Q: The target is the DNA-N1-methyladenine dioxygenase from Marinomonas, and the binder is a nanobody, each numbered straight along the chain shown.
Target sequence: MSQLQSRLFWERESLTMFGHEVSVPRQVAFIADEGVCYRYSGKDHLGTGWPDWLLAIKKEAESLAQQPFNAVLLNWYQDGDEYMGWHADDEKALGPAPVVAMLSLGATRPFLFRLKANHVIKHKVELEHASWLIMSASTQVLWQHSLPVRKRIKEERISLTFRLLL
Starting nanobody, the first reference: QVKLQESGGGLVQPGESLTLSCAVSVRNGRIERMGWYRQAPGKQREMVASINDKFPDRYLDSVKGRFTVSRDNTKNTVKLQMNSLKPEDTAIYYCNALVHQGFVSLSYWGQGTQVTVSS

Structure prediction before any mutation:
């Protein structure tokens, strides 16, 4: 945890809402193969290669998902007030059948899914420290996911979400 | 909903053997992968051995030929036979299982068991 926090260039990205700039409720870092570019939250991110300390984690992700990955998006939630709203990892840069491997570090947080076709159909999992979540292509096609606010949680969480960008 | 229980750790002399066991209780889901990881004091946790229904067993290079992973699917138990133990094998050994649960797969950890090889 502490090495990730000190070794990466973290930034808090922002959005424009109703003519005002609003910060996203988390900090973000991006690591990818040299030359890989990714637009996330309205900002371009460019890969410059992988630090050595992350290579073992990347290999574990690829082994669990049974495919290569060329990028990882890191999200740092300082406490339970920081969150990620409903979305799917289905943007064009990920291709038609994206597989995503996510490592959770730190505080256990609930992770919610809802069916795109019917938001009443929901599922919850608990993302514990050092756990992996593998979301298949069908997951991204059919479901949205979120990391909701949990004000009682005072500890931080970092997620490492591995992706294959086209 | 998923519980893992390690056993078999202890204190041994160099060159001796131990067998670690991990019992996995899964109420809903299918076990896709099981594995053993270890963490020595002041070091990062590392994969030691993994077993998967579809792919060959994998081993950390420093334990190849000495350690053997095996699985009893009827009991949802994975074992790690550790032969020719060395002081550098001293660590807390953790069981991990990747479980497919509907439309996602999620990994779970056991509590760990201490293996100490005297110096």
């Amino acid at each position: 945890m502490s090495q990730l926090q000190s070794r990466l260039f973290w930034e808090r990205e922002s959005l424009t809402m109703f003519g005002h700039e609003v910060s996203v409720p988390r900090q973000v870092a991006f690591i990818a193969d040299e030359g890989v570019c990714y637009r996330y939250s309205g900002k371009d991110h460019l890969g410059t290669g992988w630090p050595d300390w992350l290579l073992a984690i990347k290999k574990e992700a690829e082994s669990l998902a049974q495919q290569p990955f060329n990028a990882v998006l890191l999200n740092w939630y300082q406490d339970g007030d920081e969150y990620m709203g409903w979305h799917a990892d289905d943007e064009k840069a990920l291709g038609p059948a994206p597989v995503v491997a996510m490592l959770s570090l730190g505080a256990t947080r609930p992770f919610l899914f809802r069916l795109k076709a019917n938001h009443v159909i929901k599922h919850k999992v608990e993302l514990e420290h050092a756990s992996w979540l593998i979301m298949s292509a069908s997951t991204q096609v059919l479901w949205q996911h979120s990391l909701p606010v949990r004000k009682r949680i005072k500890e931080e969480r970092i997620s490492l979400t591995f992706r294959l960008l086209l | 909903q998923v519980k893992l229980q390690e056993s078999g750790g202890g204190l041994v002399q160099p060159g001796e053997s131990l067998t670690l066991s991990c019992a996995v209780s899964v109420r809903n889901g299918r076990i896709e992968r099981m594995g053993w990881y270890r963490q020595a004091p002041g070091k990062q946790r590392e994969m030691v051995a993994s077993i998967n229904d579809k792919f060959p067993d994998r081993y950390l290079d420093s334990v190849k030929g000495r350690f053997t992973v095996s699985r009893d699917n009827t009991k949802n138990t994975v074992k790690l036979q550790m032969n020719s133990l060395k002081p550098e094998d001293t660590a807390i050994y953790y069981c991990n299982a990747l479980v497919h649960q509907g439309f996602v797969s999620l990994s779970y950890w056991g509590q760990g068991t201490q293996v100490t090889v005297s110096s």
Every structure and every verdict on binding here is computed; none comes from an experiment. Take S105, in the nanobody's CDR3. What does the swap S105W do?

A: S105W is strongly disfavored by the calculation, and the reference stays as it was. In the reference, S105 pairs backbone to backbone with the target's I134 and rests its small side chain against that same residue. With W105 the model finds no dependable placement for the nanobody, so there are no new contacts to read. A likely reason is size: tryptophan is far bulkier than serine, and this spot lies close against the target.

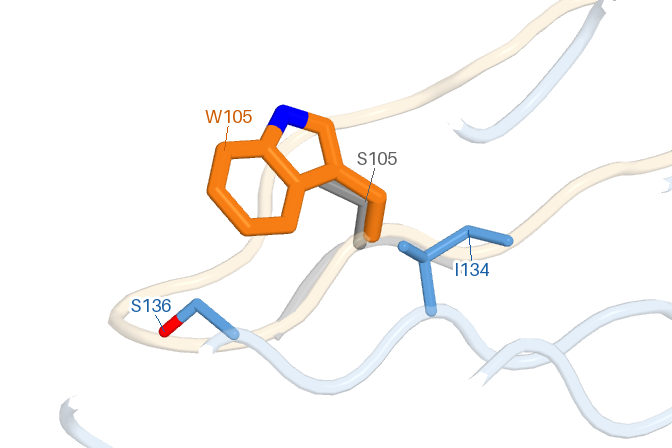
Close-up of S105W with the target's I134 and S136; the old side chain is gray, the new one orange and the target's residues blue. These views use one predicted model apiece and draw its polar contacts as dashes; some don't hold up in repeat predictions, and the text doesn't count them.

Q: Next to it in CDR3 is L106. What about L106F, which trades one greasy side chain for a larger, aromatic one?

A: Predicted affinity falls sharply with L106F, so the reference is unchanged. L106 lies against the target's L133, one hydrophobic side chain on another. F106 is hydrophobic too, yet the modelled complex loses its definite arrangement. Since the greasy character is kept, the added bulk of the ring is the more probable problem.

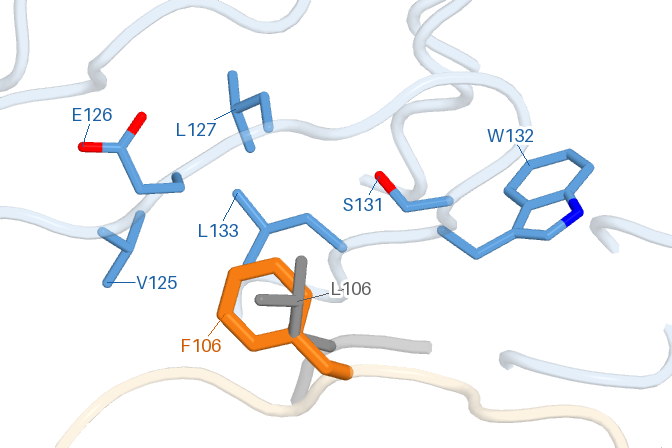
Close-up of L106F with the target's V125, E126, L127, S131, W132 and L133.

Q: L98 sits at the start of CDR3. How does L98F compare with the reference?

A: Predicted affinity stays about level, and L98F is not carried forward. L98 only grazes the target's L64 and I134, whereas F98 rests more fully against both. That extra contact brings no predicted gain. The result suggests that the position accepts either large hydrophobic side chain, though the contacts don't show why the fuller touch counts for so little.

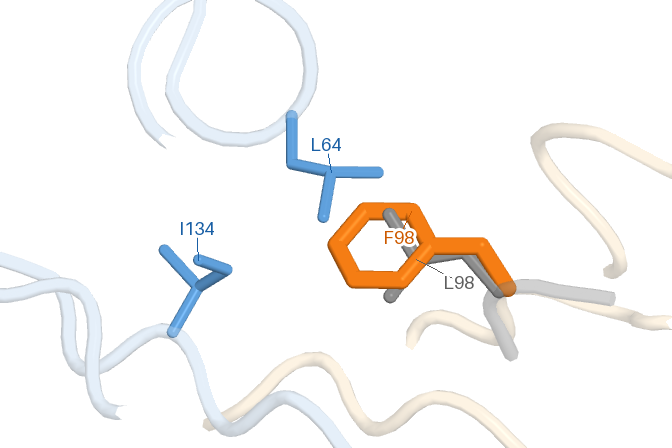
Close-up of L98F with the target's L64 and I134.

Q: And L98A, which keeps the position nonpolar but cuts the side chain down to a single methyl group?

A: This swap is heavily disfavored by the calculation, and the reference holds its place. L98's contact with the target's L64 and I134 is slight, but with A98 the nanobody no longer has a trustworthy position on the target at all. Alanine is probably too small to fill the space that leucine or phenylalanine can occupy. A light contact in the model is therefore no proof that a residue can be spared.

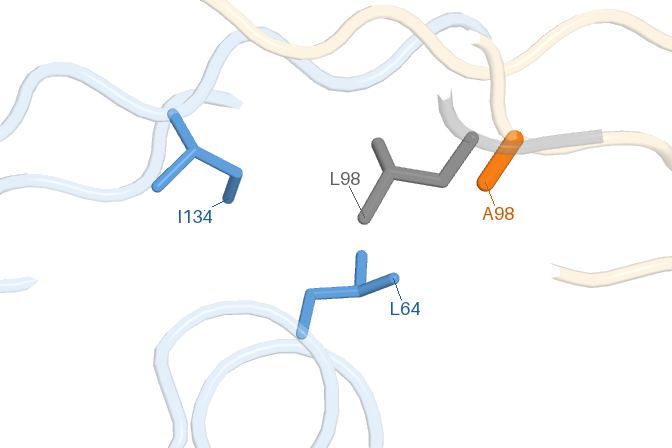
Close-up of L98A with the target's L64 and I134.

Q: Back at position 106, what does L106I do? It moves the branch in the side chain but barely changes its size.

A: L106I leaves predicted affinity roughly where it was, and the reference keeps its leucine. L106 touches the target's L133; I106 touches L133 and reaches V125 as well. Leucine and isoleucine are equally greasy and alike in size, which probably explains the near tie. Read beside L106F, it suggests a position that wants a hydrophobic side chain of moderate size.

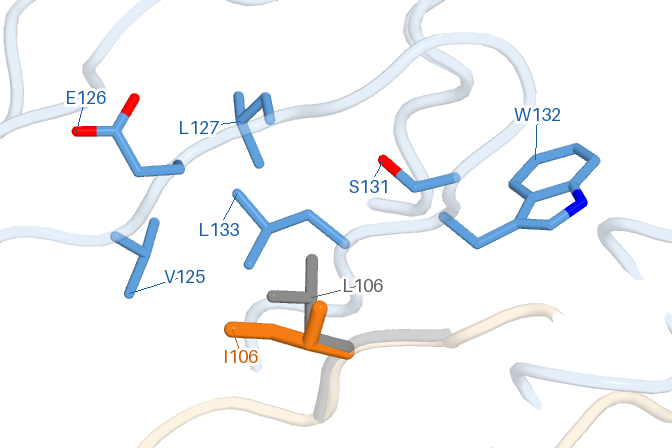
Close-up of L106I with the target's V125, E126, L127, S131, W132 and L133.

Q: S107 lies near the end of CDR3. What happens with S107D, which puts a negative charge there?

A: Predicted affinity drops a long way, and the design is set aside. S107 is busy for its size: its backbone pairs with the backbone of the target's W132, its side chain hydrogen-bonds to that backbone too, and it lies against the same residue. With D107 no reliable arrangement of the two proteins emerges. Aspartate is both larger than serine and charged, and either could upset so close a fit.

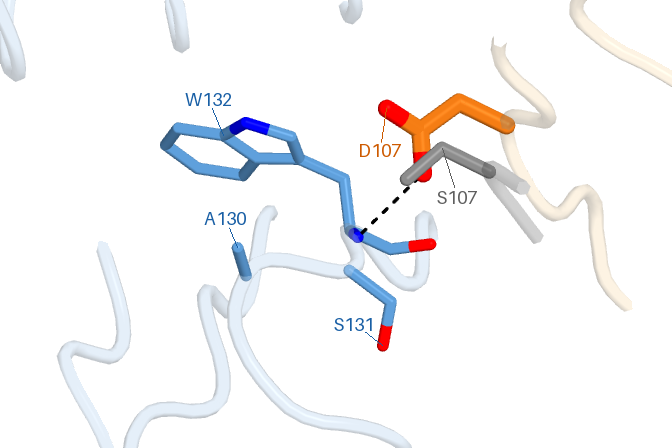
Close-up of S107D with the target's A130, S131 and W132.

Q: Then S107N helps to separate those two features, since asparagine is about as large as aspartate but neutral. How does it fare?

A: It is disfavored by a wide margin as well, leaving the reference untouched. The starting contacts are the same ones S107 makes with the target's W132, and N107 again leaves the model without a settled complex. Charge can't be the whole explanation, because asparagine has none. The extra size shared by both replacements is the simpler inference.

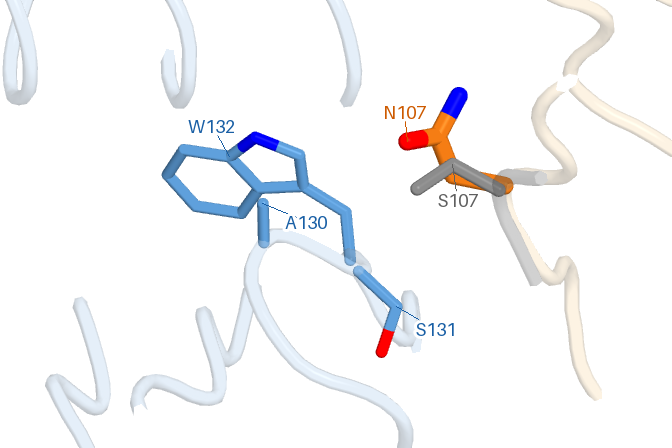
Close-up of S107N with the target's A130, S131 and W132.

Q: Now CDR1, where R33 sits. What does R33H do?

A: Predicted affinity rises, and the design with R33H becomes the new reference. On paper the swap gives something up: R33 hydrogen-bonds to both the backbone and the side chain of the target's S63 and lies against S63 and L64, while H33 keeps only the contact with L64. The contact list therefore doesn't explain the gain. One possibility is that histidine's smaller, less strongly charged ring is better suited to a greasy neighbor such as leucine.

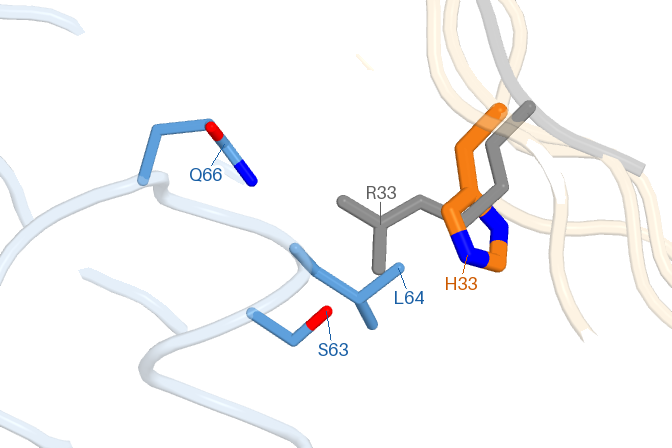
Close-up of R33H with the target's S63, L64 and Q66.

Q: With H33 in place, what about S105N, a polar replacement at the position where tryptophan was tried?

A: S105N is disfavored by the calculation, so the reference remains the design with R33H alone. N105 keeps both the backbone pairing and the side-chain contact with the target's I134. The recorded loss is nearby, where the binder's F103 no longer touches the target's T139. Asparagine is larger than serine, and a slight displacement of the loop would fit that change, though this is only an inference.

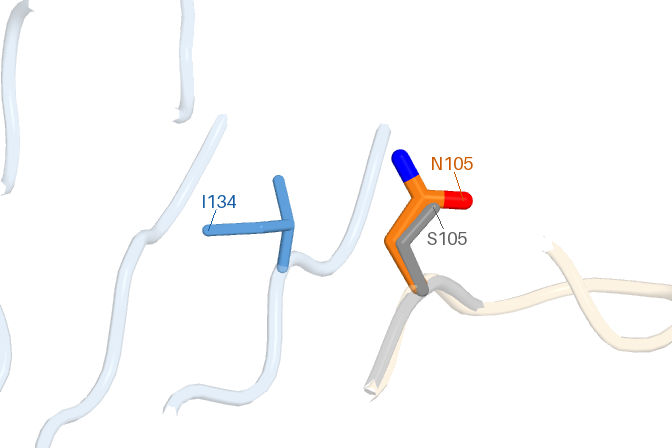
Close-up of S105N with the target's I134.

Q: F55 is in CDR2. What does F55Q do, replacing an aromatic ring with a polar, uncharged chain?

A: Predicted affinity rises again, and the reference now carries R33H and F55Q together. F55 lies against the target's Q66, while Q55 has no lasting contact with the target. The changes appear elsewhere: the binder's R58 gives up its hydrogen bond to the target's S63, but now lies along K59 and forms a salt bridge with E60. W109 loses its packing against A130. Perhaps a greasy ring gained little beside the polar Q66, and the new salt bridge may help, but the model can't apportion the credit.

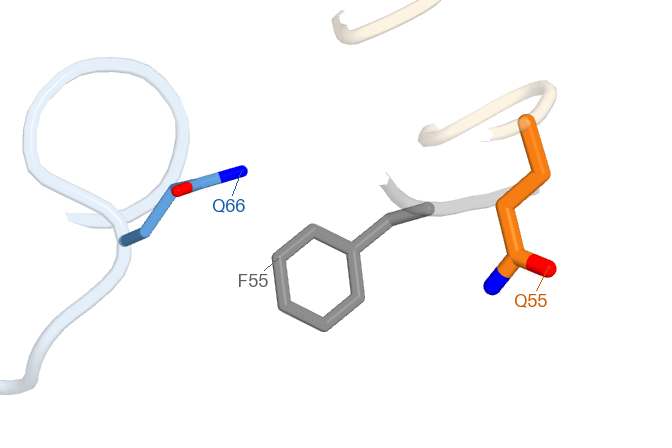
Close-up of F55Q with the target's Q66.

Q: That draws attention to R58, also in CDR2. What does R58K do, given that lysine keeps the positive charge?

A: Predicted affinity falls, and the reference keeps its arginine. R58 lies along the target's K59 and forms a salt bridge with E60; K58 loses that bridge and makes only glancing contact with K59 and S63. W109 regains its packing on A130, which evidently doesn't make up the difference. A positive charge alone seems not to be enough here, perhaps because arginine's larger charged group can engage more of the surface.

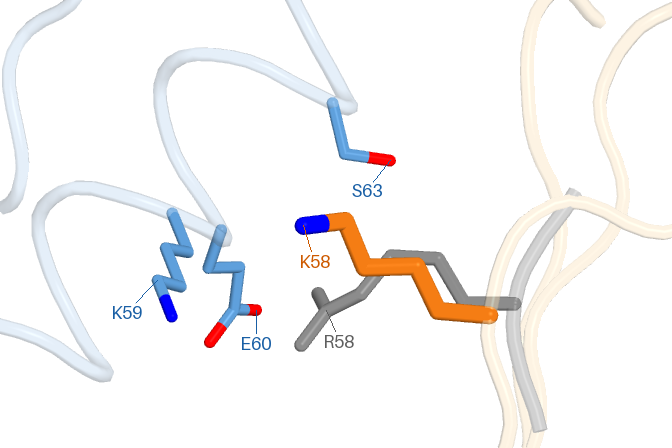
Close-up of R58K with the target's K59, E60 and S63.

Q: In CDR3, F103 is another large hydrophobic residue. How does F103M compare?

A: The calculation barely separates F103M from the reference, which stays as it is. F103 is surrounded by the target's F113, H123, T139 and W143, and its backbone hydrogen-bonds to T139. M103 keeps every one of those contacts. Methionine is also large and hydrophobic, so the position appears to need greasy bulk more than an aromatic ring.

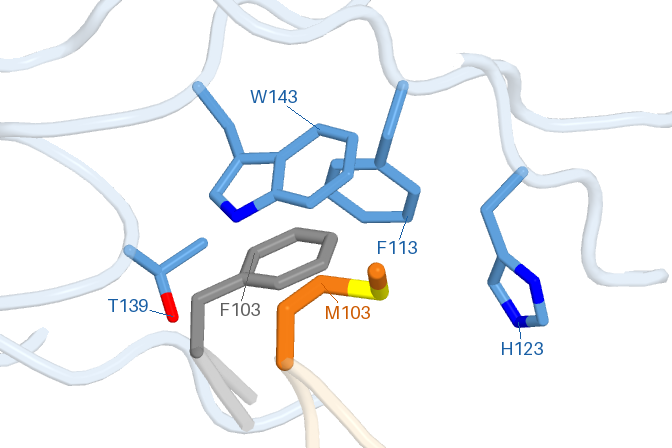
Close-up of F103M with the target's F113, H123, T139 and W143.

Q: What about S105I, which sets a greasy side chain beside the target's equally greasy I134?

A: S105I is strongly disfavored, and serine stays in the reference. I105 keeps the backbone pairing and the packing with I134, and the binder's L106 even gains contact with the target's V125. Against that, R58 loses both its contact with K59 and its salt bridge with E60. Tryptophan, asparagine and isoleucine differ widely in polarity, but all are larger than serine, so size is the reason that fits all three.

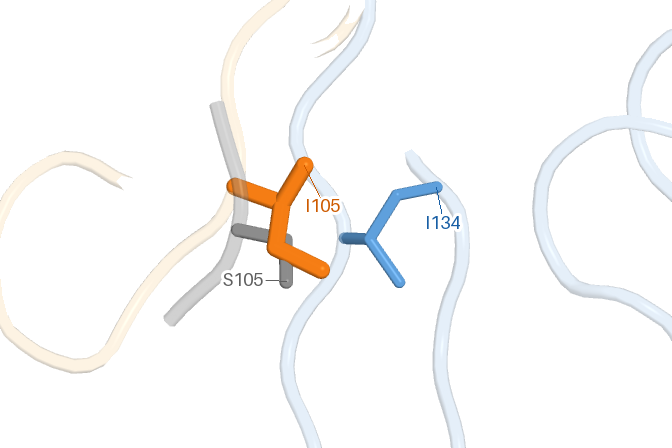
Close-up of S105I with the target's I134.

Q: And F103D, which places a small, negatively charged side chain where the phenylalanine was?

A: Predicted affinity falls, so F103 remains. D103 loses all the packing against F113, H123, T139 and W143; what it has left is backbone hydrogen bonds to the target's S136 and T139. Elsewhere W109 regains A130, while R58 loses its salt bridge with E60. Aspartate is a poor substitute for a large hydrophobic side chain in a largely aromatic setting, which probably accounts for much of the fall.

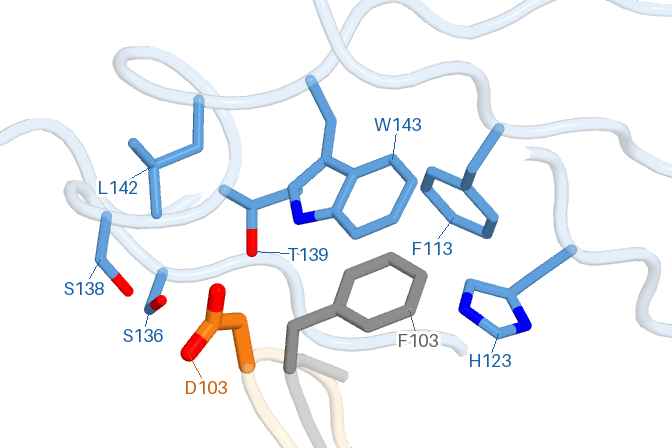
Close-up of F103D with the target's F113, H123, S136, S138, T139, L142 and W143.

Q: Returning to R58, what does R58E do, now that the charge is reversed?

A: R58E is disfavored by the calculation, and the reference is unchanged. E58 still lies along the target's K59 and forms a salt bridge with it, but the bridge that R58 made with E60 is gone. One salt bridge has replaced another, yet the prediction is worse. A negative side chain close to the target's own E60 would be expected to meet some repulsion.

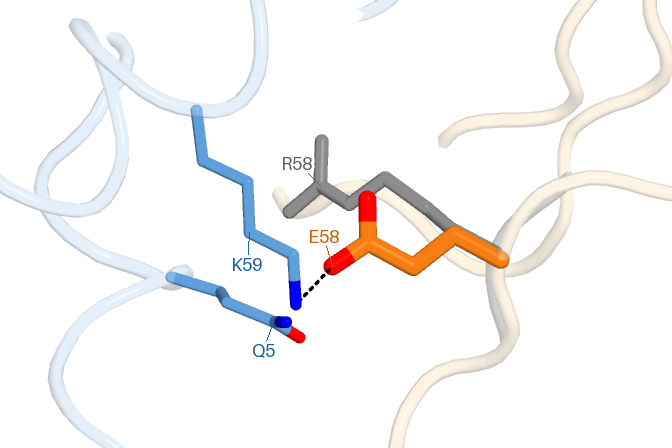
Close-up of R58E with the target's Q5 and K59, the old binder laid onto the new pose.

Q: Which design is the best overall, and how does it differ from the start?

A: It is the one carrying R33H and F55Q, and its predicted affinity is far higher than that of the starting nanobody.
Best design: QVKLQESGGGLVQPGESLTLSCAVSVRNGRIEHMGWYRQAPGKQREMVASINDKQPDRYLDSVKGRFTVSRDNTKNTVKLQMNSLKPEDTAIYYCNALVHQGFVSLSYWGQGTQVTVSS

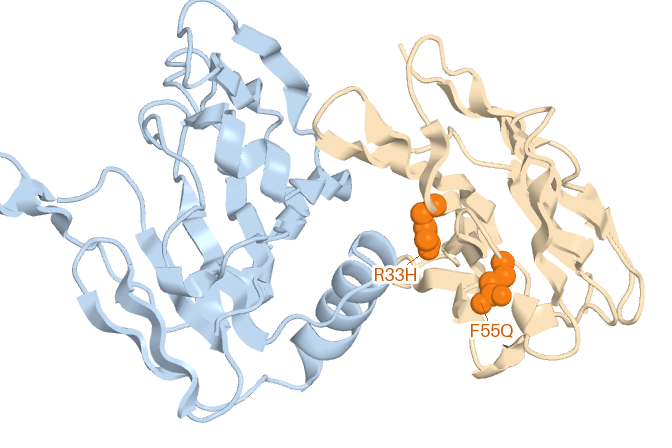
The whole final complex, with the target pale blue, the binder pale orange and the side chains that differ from the start shown as orange spheres.

Q: What does this target want from a binder, then?

A: The predictions favor a CDR3 that combines greasy side chains with small ones. Position 103 needs a large hydrophobic residue, phenylalanine or methionine, among the target's F113, H123, T139 and W143; aspartate is a poor choice. Position 98 needs leucine or phenylalanine near L64 and I134, not alanine. Position 106 suits leucine or isoleucine against L133, but not phenylalanine.

Positions 105 and 107 are best left as serine, where the strand-like backbone pairing with I134 and W132 leaves little room. Every larger replacement tried there is predicted to be worse, even when the visible contacts survive.

Outside CDR3, arginine is favored at 58, close to E60; neither lysine nor glutamate matches it. Histidine is preferred to arginine at 33 and glutamine to phenylalanine at 55, though the reasons are less certain, since both swaps give up direct contacts. Y37, V104 and W109 also touch the target but were never varied, so keeping them is the cautious choice rather than a tested one.